# Shaping a nanobody against PatD

The starting design is a nanobody modelled against helices and an adjoining loop of PatD, the heterocyst frequency control protein from Planktothrix. Every structure and binding change here is a computational prediction rather than an observation.

Target sequence: MLSKSTSQAIDQFQNTLKQLHTTLILVPFDSTDLKQTFQQAKVTFQTQIMGINESDFDPPVESKIQSYLTETHKQMRLLEMDLKFLQASHQSATFRTRLTQIQNRLDLLLSYGEAILKDV

Starting nanobody: QVQLQESGGGLVQPGGSLRLSCAASGDISSIKIWGWYRQAPGHQRELVAVKIDERHIGYTESVKGRFTISRDNARKMVYLQMNSLKPEDTAVYYCNANTRYGVTVEPDPDSYWGQGTQVTVSS

Structure prediction before any mutation:
């Protein structure tokens, strides 16, 4: 099962993702606030999530943590790129498409954390 | 299925207050986000307030400090306390519930909406 410190790290990261979602759903965004809330999520991921060692856990928990880390890292990289493209968007249709993609990505990220926390 | 019903709208003078209520029925266990939206005639529906949990609440800039979203999960109620009302707040107000975090203001099948309650702010 997850350790208390690992569960707290994942919960803290989930909170940064919820804050980012709240910022994005409120249109128009403050671009400074958006950058700051994404930076909080990125720093929390780098300092607290990427340091989780799945080998400290027994199978099947090890496998679930490995999948969580791999998929979450992938989505965080894609999210950063999407946010850069969102800020460069000048047409409303392109902006809306990119915003929808970002929101779907946040839903995936939040779902990953919910699943790993529920299974333990 | 979730059904939402708003109440508490009405006519009020500038500077006045109203409290909107939203009664939810059905299985609300899958709801991730609760919200209030408004739509004035000839305008697109806009987000007013959103609540994920007690630590993650957002308000559109024009209502910050004047409106408060709250929830009573045991009674399946969501509220919008509206203070210091202005003529610009005149709109139909909609309660909203979403089963996903990544939804937008646009309708989709993961989103539930009430029928709306009219708020009119005029002297």
């Amino acid at each position: 099962m997850l350790s208390k410190s690992t569960s707290q790290a994942i919960d803290q990261f989930q909170n940064t993702l919820k804050q980012l979602h709240t910022t994005l759903i409120l249109v128009p965004f403050d671009s400074t606030d958006l950058k700051q809330t994404f930076q909080q999520a990125k720093v929390t991921f780098q300092t607290q999530i990427m340091g989780i060692n799945e080998s400290d856990f027994d199978p099947p928990v090890e496998s679930k943590i490995q999948s969580y880390l791999t998929e979450t890292h992938k989505q965080m990289r894609l999210l950063e790129m999407d946010l850069k493209f969102l800020q460069a968007s000048h047409q409303s249709a392109t902006f809306r498409t990119r915003l929808t993609q970002i929101q779907n990505r946040l839903d995936l990220l939040l779902s990953y954390g919910e699943a790993i926390l529920k299974d333990v | 299925q979730v059904q939402l019903q708003e109440s508490g709208g009405g006519l009020v003078q500038p500077g006045g207050s109203l409290r909107l209520s939203c009664a939810a029925s059905g299985d609300i266990s899958s709801i991730k986000i609760w919200g209030w939206y408004r739509q004035a005639p000839g305008h697109q529906r806009e987000l007013v307030a959103v609540k994920i949990d007690e630590r993650h609440i957002g308000y559109t800039e024009s209502v910050k400090g004047r409106f408060t979203i709250s929830r009573d999960n045991a009674r399946k109620m969501v509220y919008l306390q509206m203070n210091s009302l202005k003529p610009e707040d005149t709109a139909v107000y909609y309660c909203n519930a979403n089963t996903r975090y990544g939804v937008t203001v646009e309708p989709d099948p993961d989103s539930y909406w009430g029928q709306g309650t009219q708020v009119t702010v005029s002297s």

Numbering is sequential along each chain, not an antibody scheme. In CDR1, the binder's Lys32 forms a salt bridge with target Glu114. Framework Leu47 and CDR2 cover the target from Asn15 to Leu26. In CDR3, Arg100 pairs with target Asp107, while Tyr101 reaches His21, Asp107, Leu110 and Glu114.

All swaps are in the binder. Each variant is built on and compared with the baseline, the best design so far.

## Y101G

Problem: What happens when CDR3's Tyr101 becomes glycine?

Solution: The variant ranks far worse, with no reliable pose. Tyrosine packs against target Leu110 and Glu114 and hydrogen-bonds to the latter. Glycine can do neither, and its flexibility may also loosen the backbone bonds to His21 and Asp107.

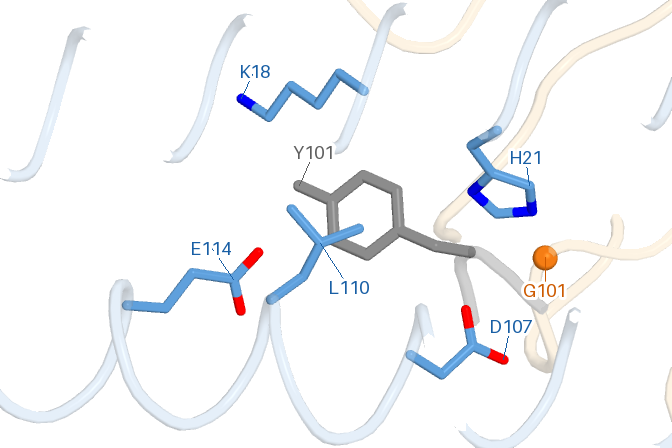
Y101G near target Lys18, His21, Asp107, Leu110 and Glu114, with the old side chain gray, the new orange and target residues blue. The close-ups each come from a single predicted structure, whose polar contacts are dashed; the text counts only contacts that most of the models share.

## T104S

Problem: How does serine compare with Thr104 in CDR3?

Solution: It ranks about the same, so the baseline stays. Without threonine's methyl group, the residue stops packing against target Gln103, while binder Ile52 picks up Thr22. The lost contact seems dispensable.

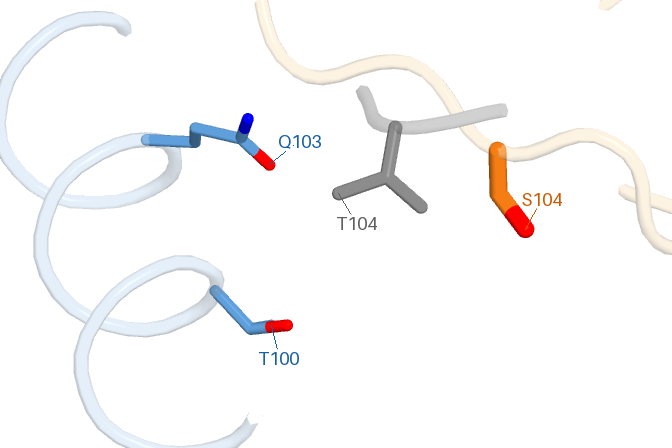
T104S beside target Thr100 and Gln103.

## P109K

Problem: What does lysine do in place of Pro109, late in CDR3?

Solution: This variant is a far better predicted binder and becomes the baseline. Neither residue touches the target consistently, so contacts do not explain the gain. Removing proline's backbone constraint may let the loop settle differently.

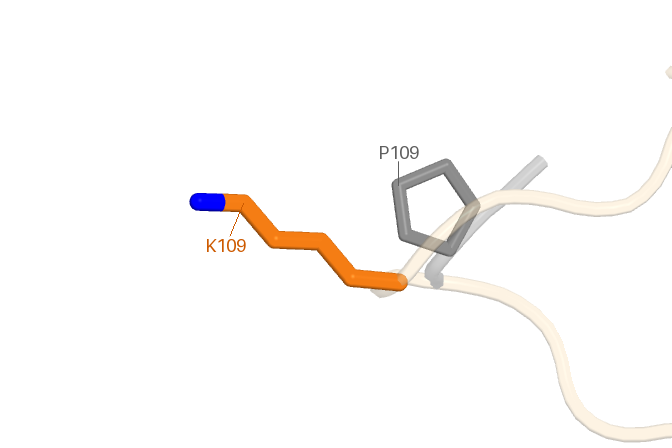
P109K, with no target residue close enough to draw.

## V103S

Problem: How does the design respond to serine at CDR3's Val103?

Solution: The swap is predicted to stabilize the complex and is kept. Valine packs against target Ile25, whereas serine only grazes Ile25 and Gln103.

Binder Arg100 gains a salt bridge to Glu114 and a hydrogen bond to Asp107's backbone, and Thr104 bonds to Ile25's backbone. Contacts from Val50 to Ile25, Ile52 to His21 and Tyr101's backbone to Asp107 disappear. A small polar residue may let the loop reseat.

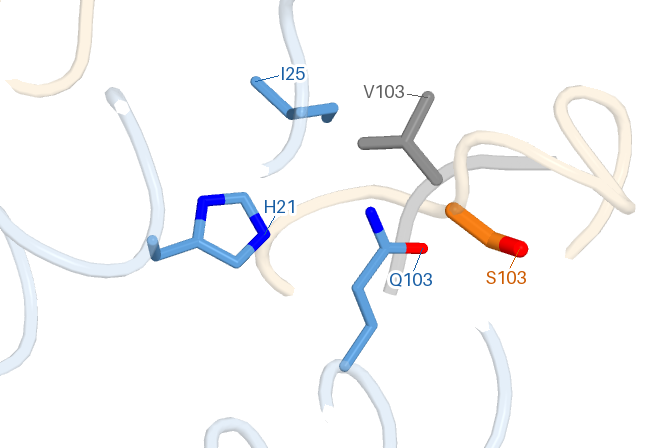
V103S among target His21, Ile25 and Gln103.

## K32G

Problem: What follows from replacing CDR1's Lys32 with glycine?

Solution: The ranking falls sharply, and the model settles on no dependable pose. Lysine's salt bridge to target Glu114 is gone, suggesting that this charge pair helps position the nanobody, though added flexibility could also contribute.

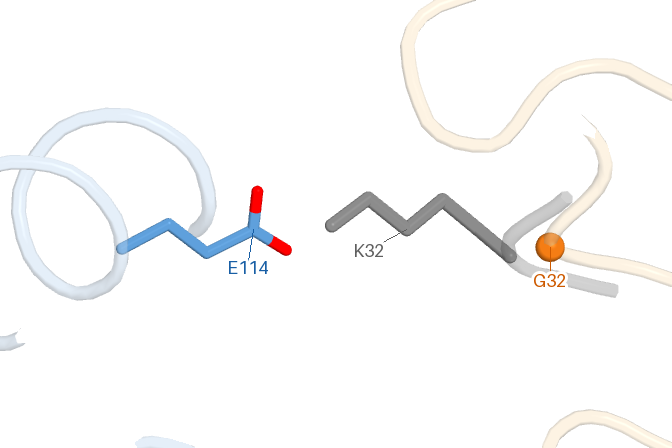
K32G opposite target Glu114.

## G58E

Problem: How does glutamate fare at Gly58 in CDR2?

Solution: It makes a much poorer predicted binder. Glycine lies lightly against target Thr22 and Leu26, while glutamate packs on Leu26, putting a charge beside a nonpolar side chain. Despite gains elsewhere, binder Arg100 loses its two new contacts and Gly102 its backbone bond to His21, hinting at a shifted pose.

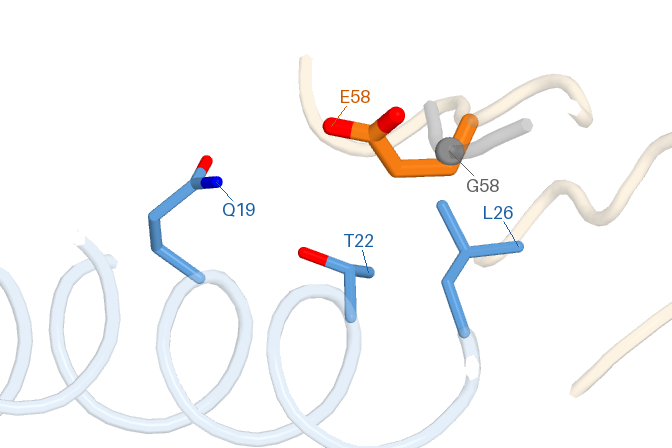
G58E near target Gln19, Thr22 and Leu26.

## Y59W

Problem: What if CDR2's Tyr59 becomes tryptophan?

Solution: The swap is predicted to destabilize the complex greatly. Both rings merely brush target Leu26, so the added bulk gains nothing directly. Binder Arg100 again loses those contacts, and Thr104 trades its hydrogen bond to Ile25 for packing. The larger ring may disturb the binder's own arrangement.

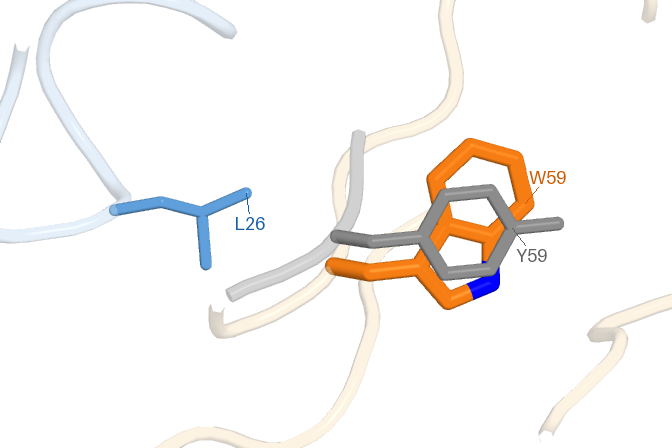
Y59W beside target Leu26.

## G58Q

Problem: What does uncharged glutamine do at Gly58?

Solution: This variant ranks worse. Unlike glycine, glutamine hydrogen-bonds to target Thr22's backbone and packs against Ile25 and Leu26, yet binder Arg100 and Gly102 lose the same contacts as with glutamate. Both results suggest that a long side chain crowds this spot, with charge perhaps adding a penalty.

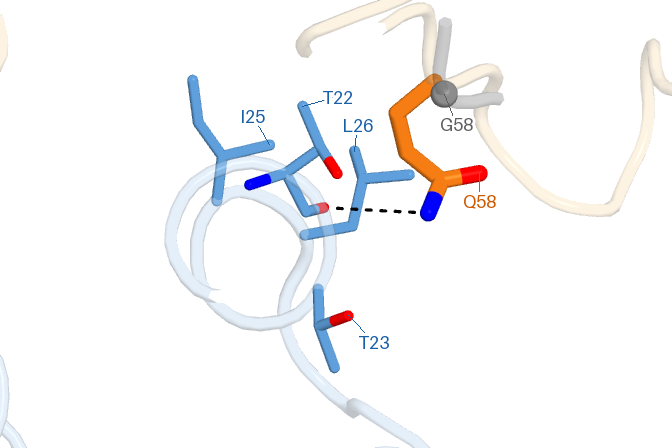
G58Q among target Thr22, Thr23, Ile25 and Leu26.

## V50H and I57Q

Problem: How do histidine at Val50 and glutamine at Ile57 act together in CDR2?

Solution: The pair gives a poorer predicted binder. Histidine presses against target Thr22, Ile25 and Leu26, which valine only skims, while position 57 remains in slight contact with Thr22. Binder Ser103 gains contacts with target Gln103, but Arg100 and Gly102 lose theirs as before. Crowding is plausible, though neither swap is isolated.

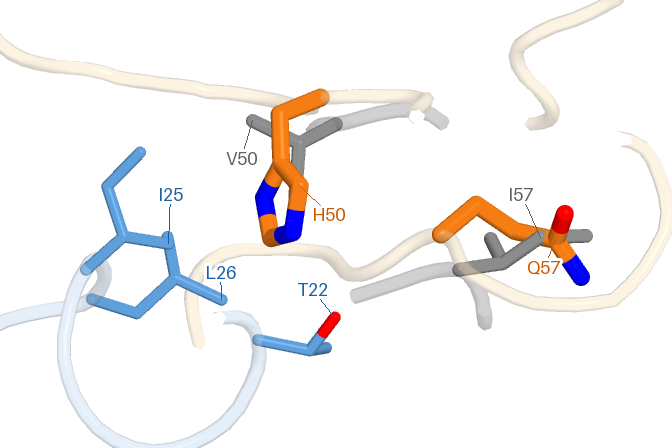
V50H and I57Q near target Thr22, Ile25 and Leu26.

## G102V and V105P

Problem: What comes of valine at Gly102 and proline at Val105 in CDR3?

Solution: The variant ranks better, and both swaps join the baseline. Position 102 exchanges a backbone bond to target His21 for packing against Gln103 and Asn104, while position 105 eases away from Arg96. Binder Val50 and Ile52 gain packing on Ile25 and Thr22, though Tyr101 stops packing on His21.

Binder Arg100 bonds to Asn104 but loses Glu114 and Asp107's backbone, so those losses alone cannot explain the earlier setbacks. Both swaps may stiffen the loop, but their effects cannot be separated.

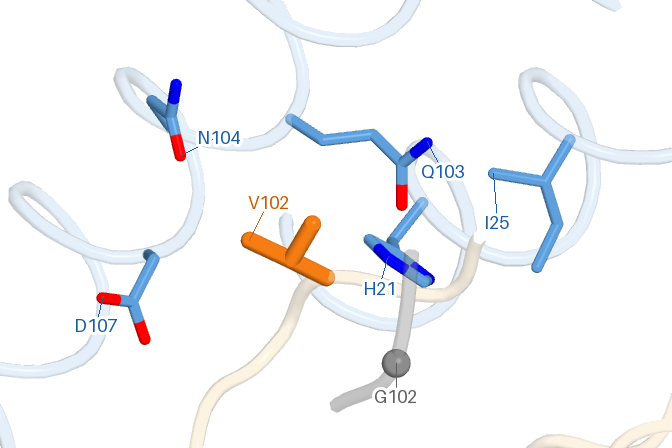
G102V among target His21, Ile25, Gln103, Asn104 and Asp107.

## S103H and P105Q

Problem: How does CDR3 take histidine at Ser103 with glutamine at Pro105?

Solution: Together they are predicted to destabilize the complex. Histidine retains serine's backbone bond to target Gln103 and adds packing on Ile25. Glutamine loses proline's faint touch on Arg96, and binder Ile52 leaves Thr22. Extra bulk, lost rigidity or both could be responsible.

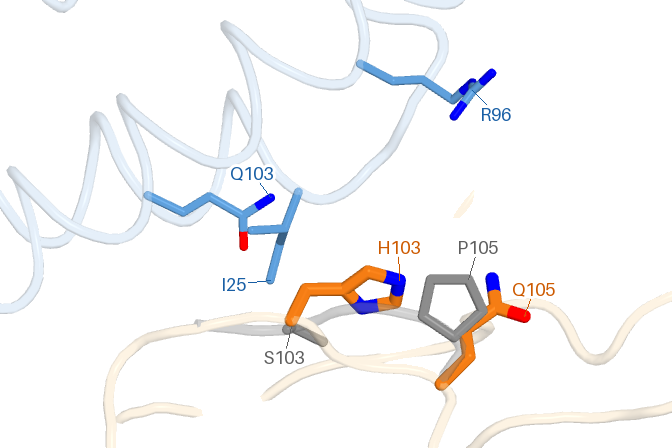
S103H and P105Q near target Ile25, Arg96 and Gln103.

## Y101L

Problem: How does leucine compare with Tyr101?

Solution: It ranks worse. Leucine keeps the backbone bonds and packs against target His21, Asp107 and Leu110, but misses Lys18 and Glu114, which tyrosine reaches in this baseline. New salt bridges from binder Lys32 to Asp107 and Glu106 to Arg96 apparently cannot make up for the ring and hydroxyl.

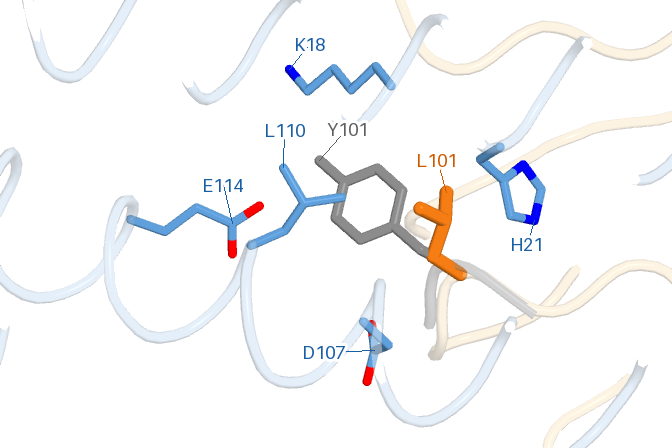
Y101L among target Lys18, His21, Asp107, Leu110 and Glu114.

## Y59F

Problem: What happens when Tyr59 becomes phenylalanine?

Solution: Predicted binding is essentially unchanged, and the baseline stays. Either ring just grazes target Leu26, and binder Arg55 gains a hydrogen bond to Asn15. Set beside tryptophan's result, this suggests that ring size matters more than the hydroxyl.

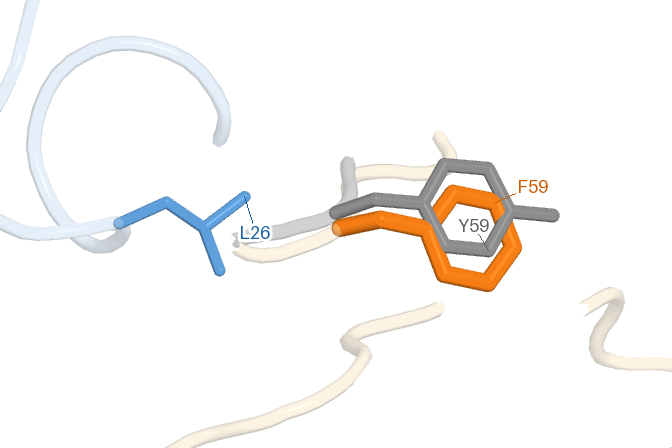
Y59F beside target Leu26.

## K32R and R55T

Problem: What is the effect of arginine at CDR1's Lys32 with threonine at CDR2's Arg55?

Solution: The pair ranks level with the baseline and is not kept. Arginine preserves the salt bridge to target Glu114 and adds packing, so either positive residue seems to serve. Position 55 goes from brushing Asn15 and Gln19 to brushing only Gln19.

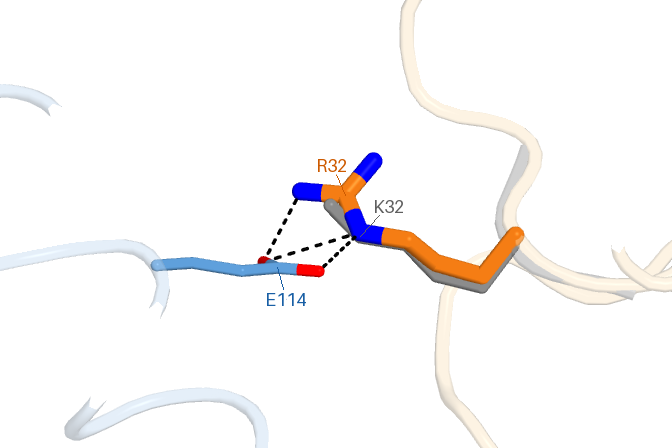
K32R opposite target Glu114.

## Y101N

Problem: How does asparagine fare at Tyr101?

Solution: The result is a far poorer predicted binder. Asparagine holds target Asp107 and Leu110 and hydrogen-bonds to Ser111, but gives up Lys18, His21 and Glu114. Binder Val102 gains packing, while Ile52 loses Thr22 and Ser103 its backbone bond. A short polar group probably cannot span this site.

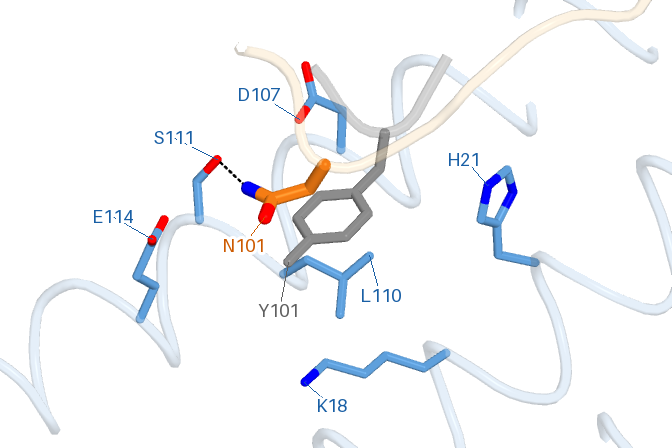
Y101N among target Lys18, His21, Asp107, Leu110, Ser111 and Glu114.

## R55S

Problem: What changes with serine at CDR2's Arg55?

Solution: The ranking hardly moves, leaving the baseline in place. Arginine only skims target Asn15 and Gln19, and serine makes no lasting contact, so this position appears peripheral.

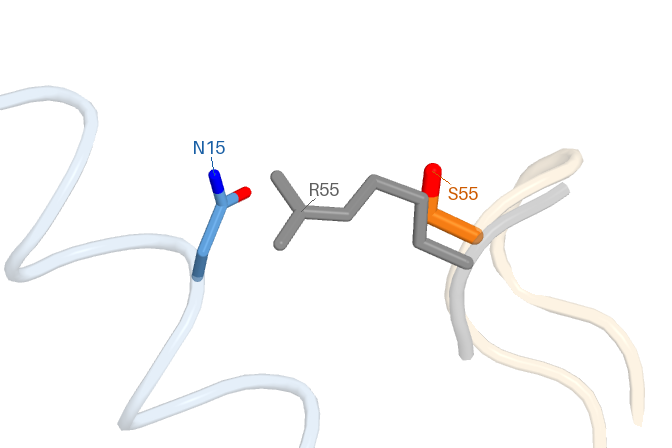
R55S near target Asn15.

## The final design

The best design carries P109K, V103S, G102V and V105P, all in CDR3, and is a far better predicted binder than the start.

Final nanobody: QVQLQESGGGLVQPGGSLRLSCAASGDISSIKIWGWYRQAPGHQRELVAVKIDERHIGYTESVKGRFTISRDNARKMVYLQMNSLKPEDTAVYYCNANTRYVSTPEPDKDSYWGQGTQVTVSS

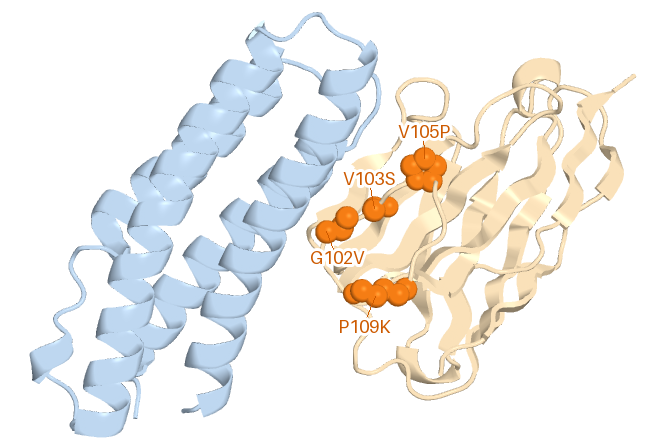
The final complex, with the target pale blue, the binder pale orange and the changed side chains as orange spheres.

## What PatD wants from a binder

The predictions favor tyrosine at binder position 101, spanning target Lys18, His21, Asp107, Leu110 and Glu114, and a positive side chain at 32 facing Glu114. In CDR3 they favor small, polar Ser103, the combination of Val102 with Pro105, and lysine over proline at 109.

Other binder contacts are present in the final model but untested alone. Arg100 pairs with target Asp107, Asp53 pairs with Lys18, and His56 holds Asn15, Lys18 and Gln19. Nonpolar Leu47, Val50 and Ile52 cover the stretch from Lys18 to Ile25.

The predictions argue against shrinking Tyr101, removing Lys32's side chain, or putting long residues at 58 or tryptophan at 59. Histidine at 50 or 103 is also suspect, though each comes with a second swap. Around target Thr22, Ile25 and Leu26, compact side chains appear preferable to extra contact.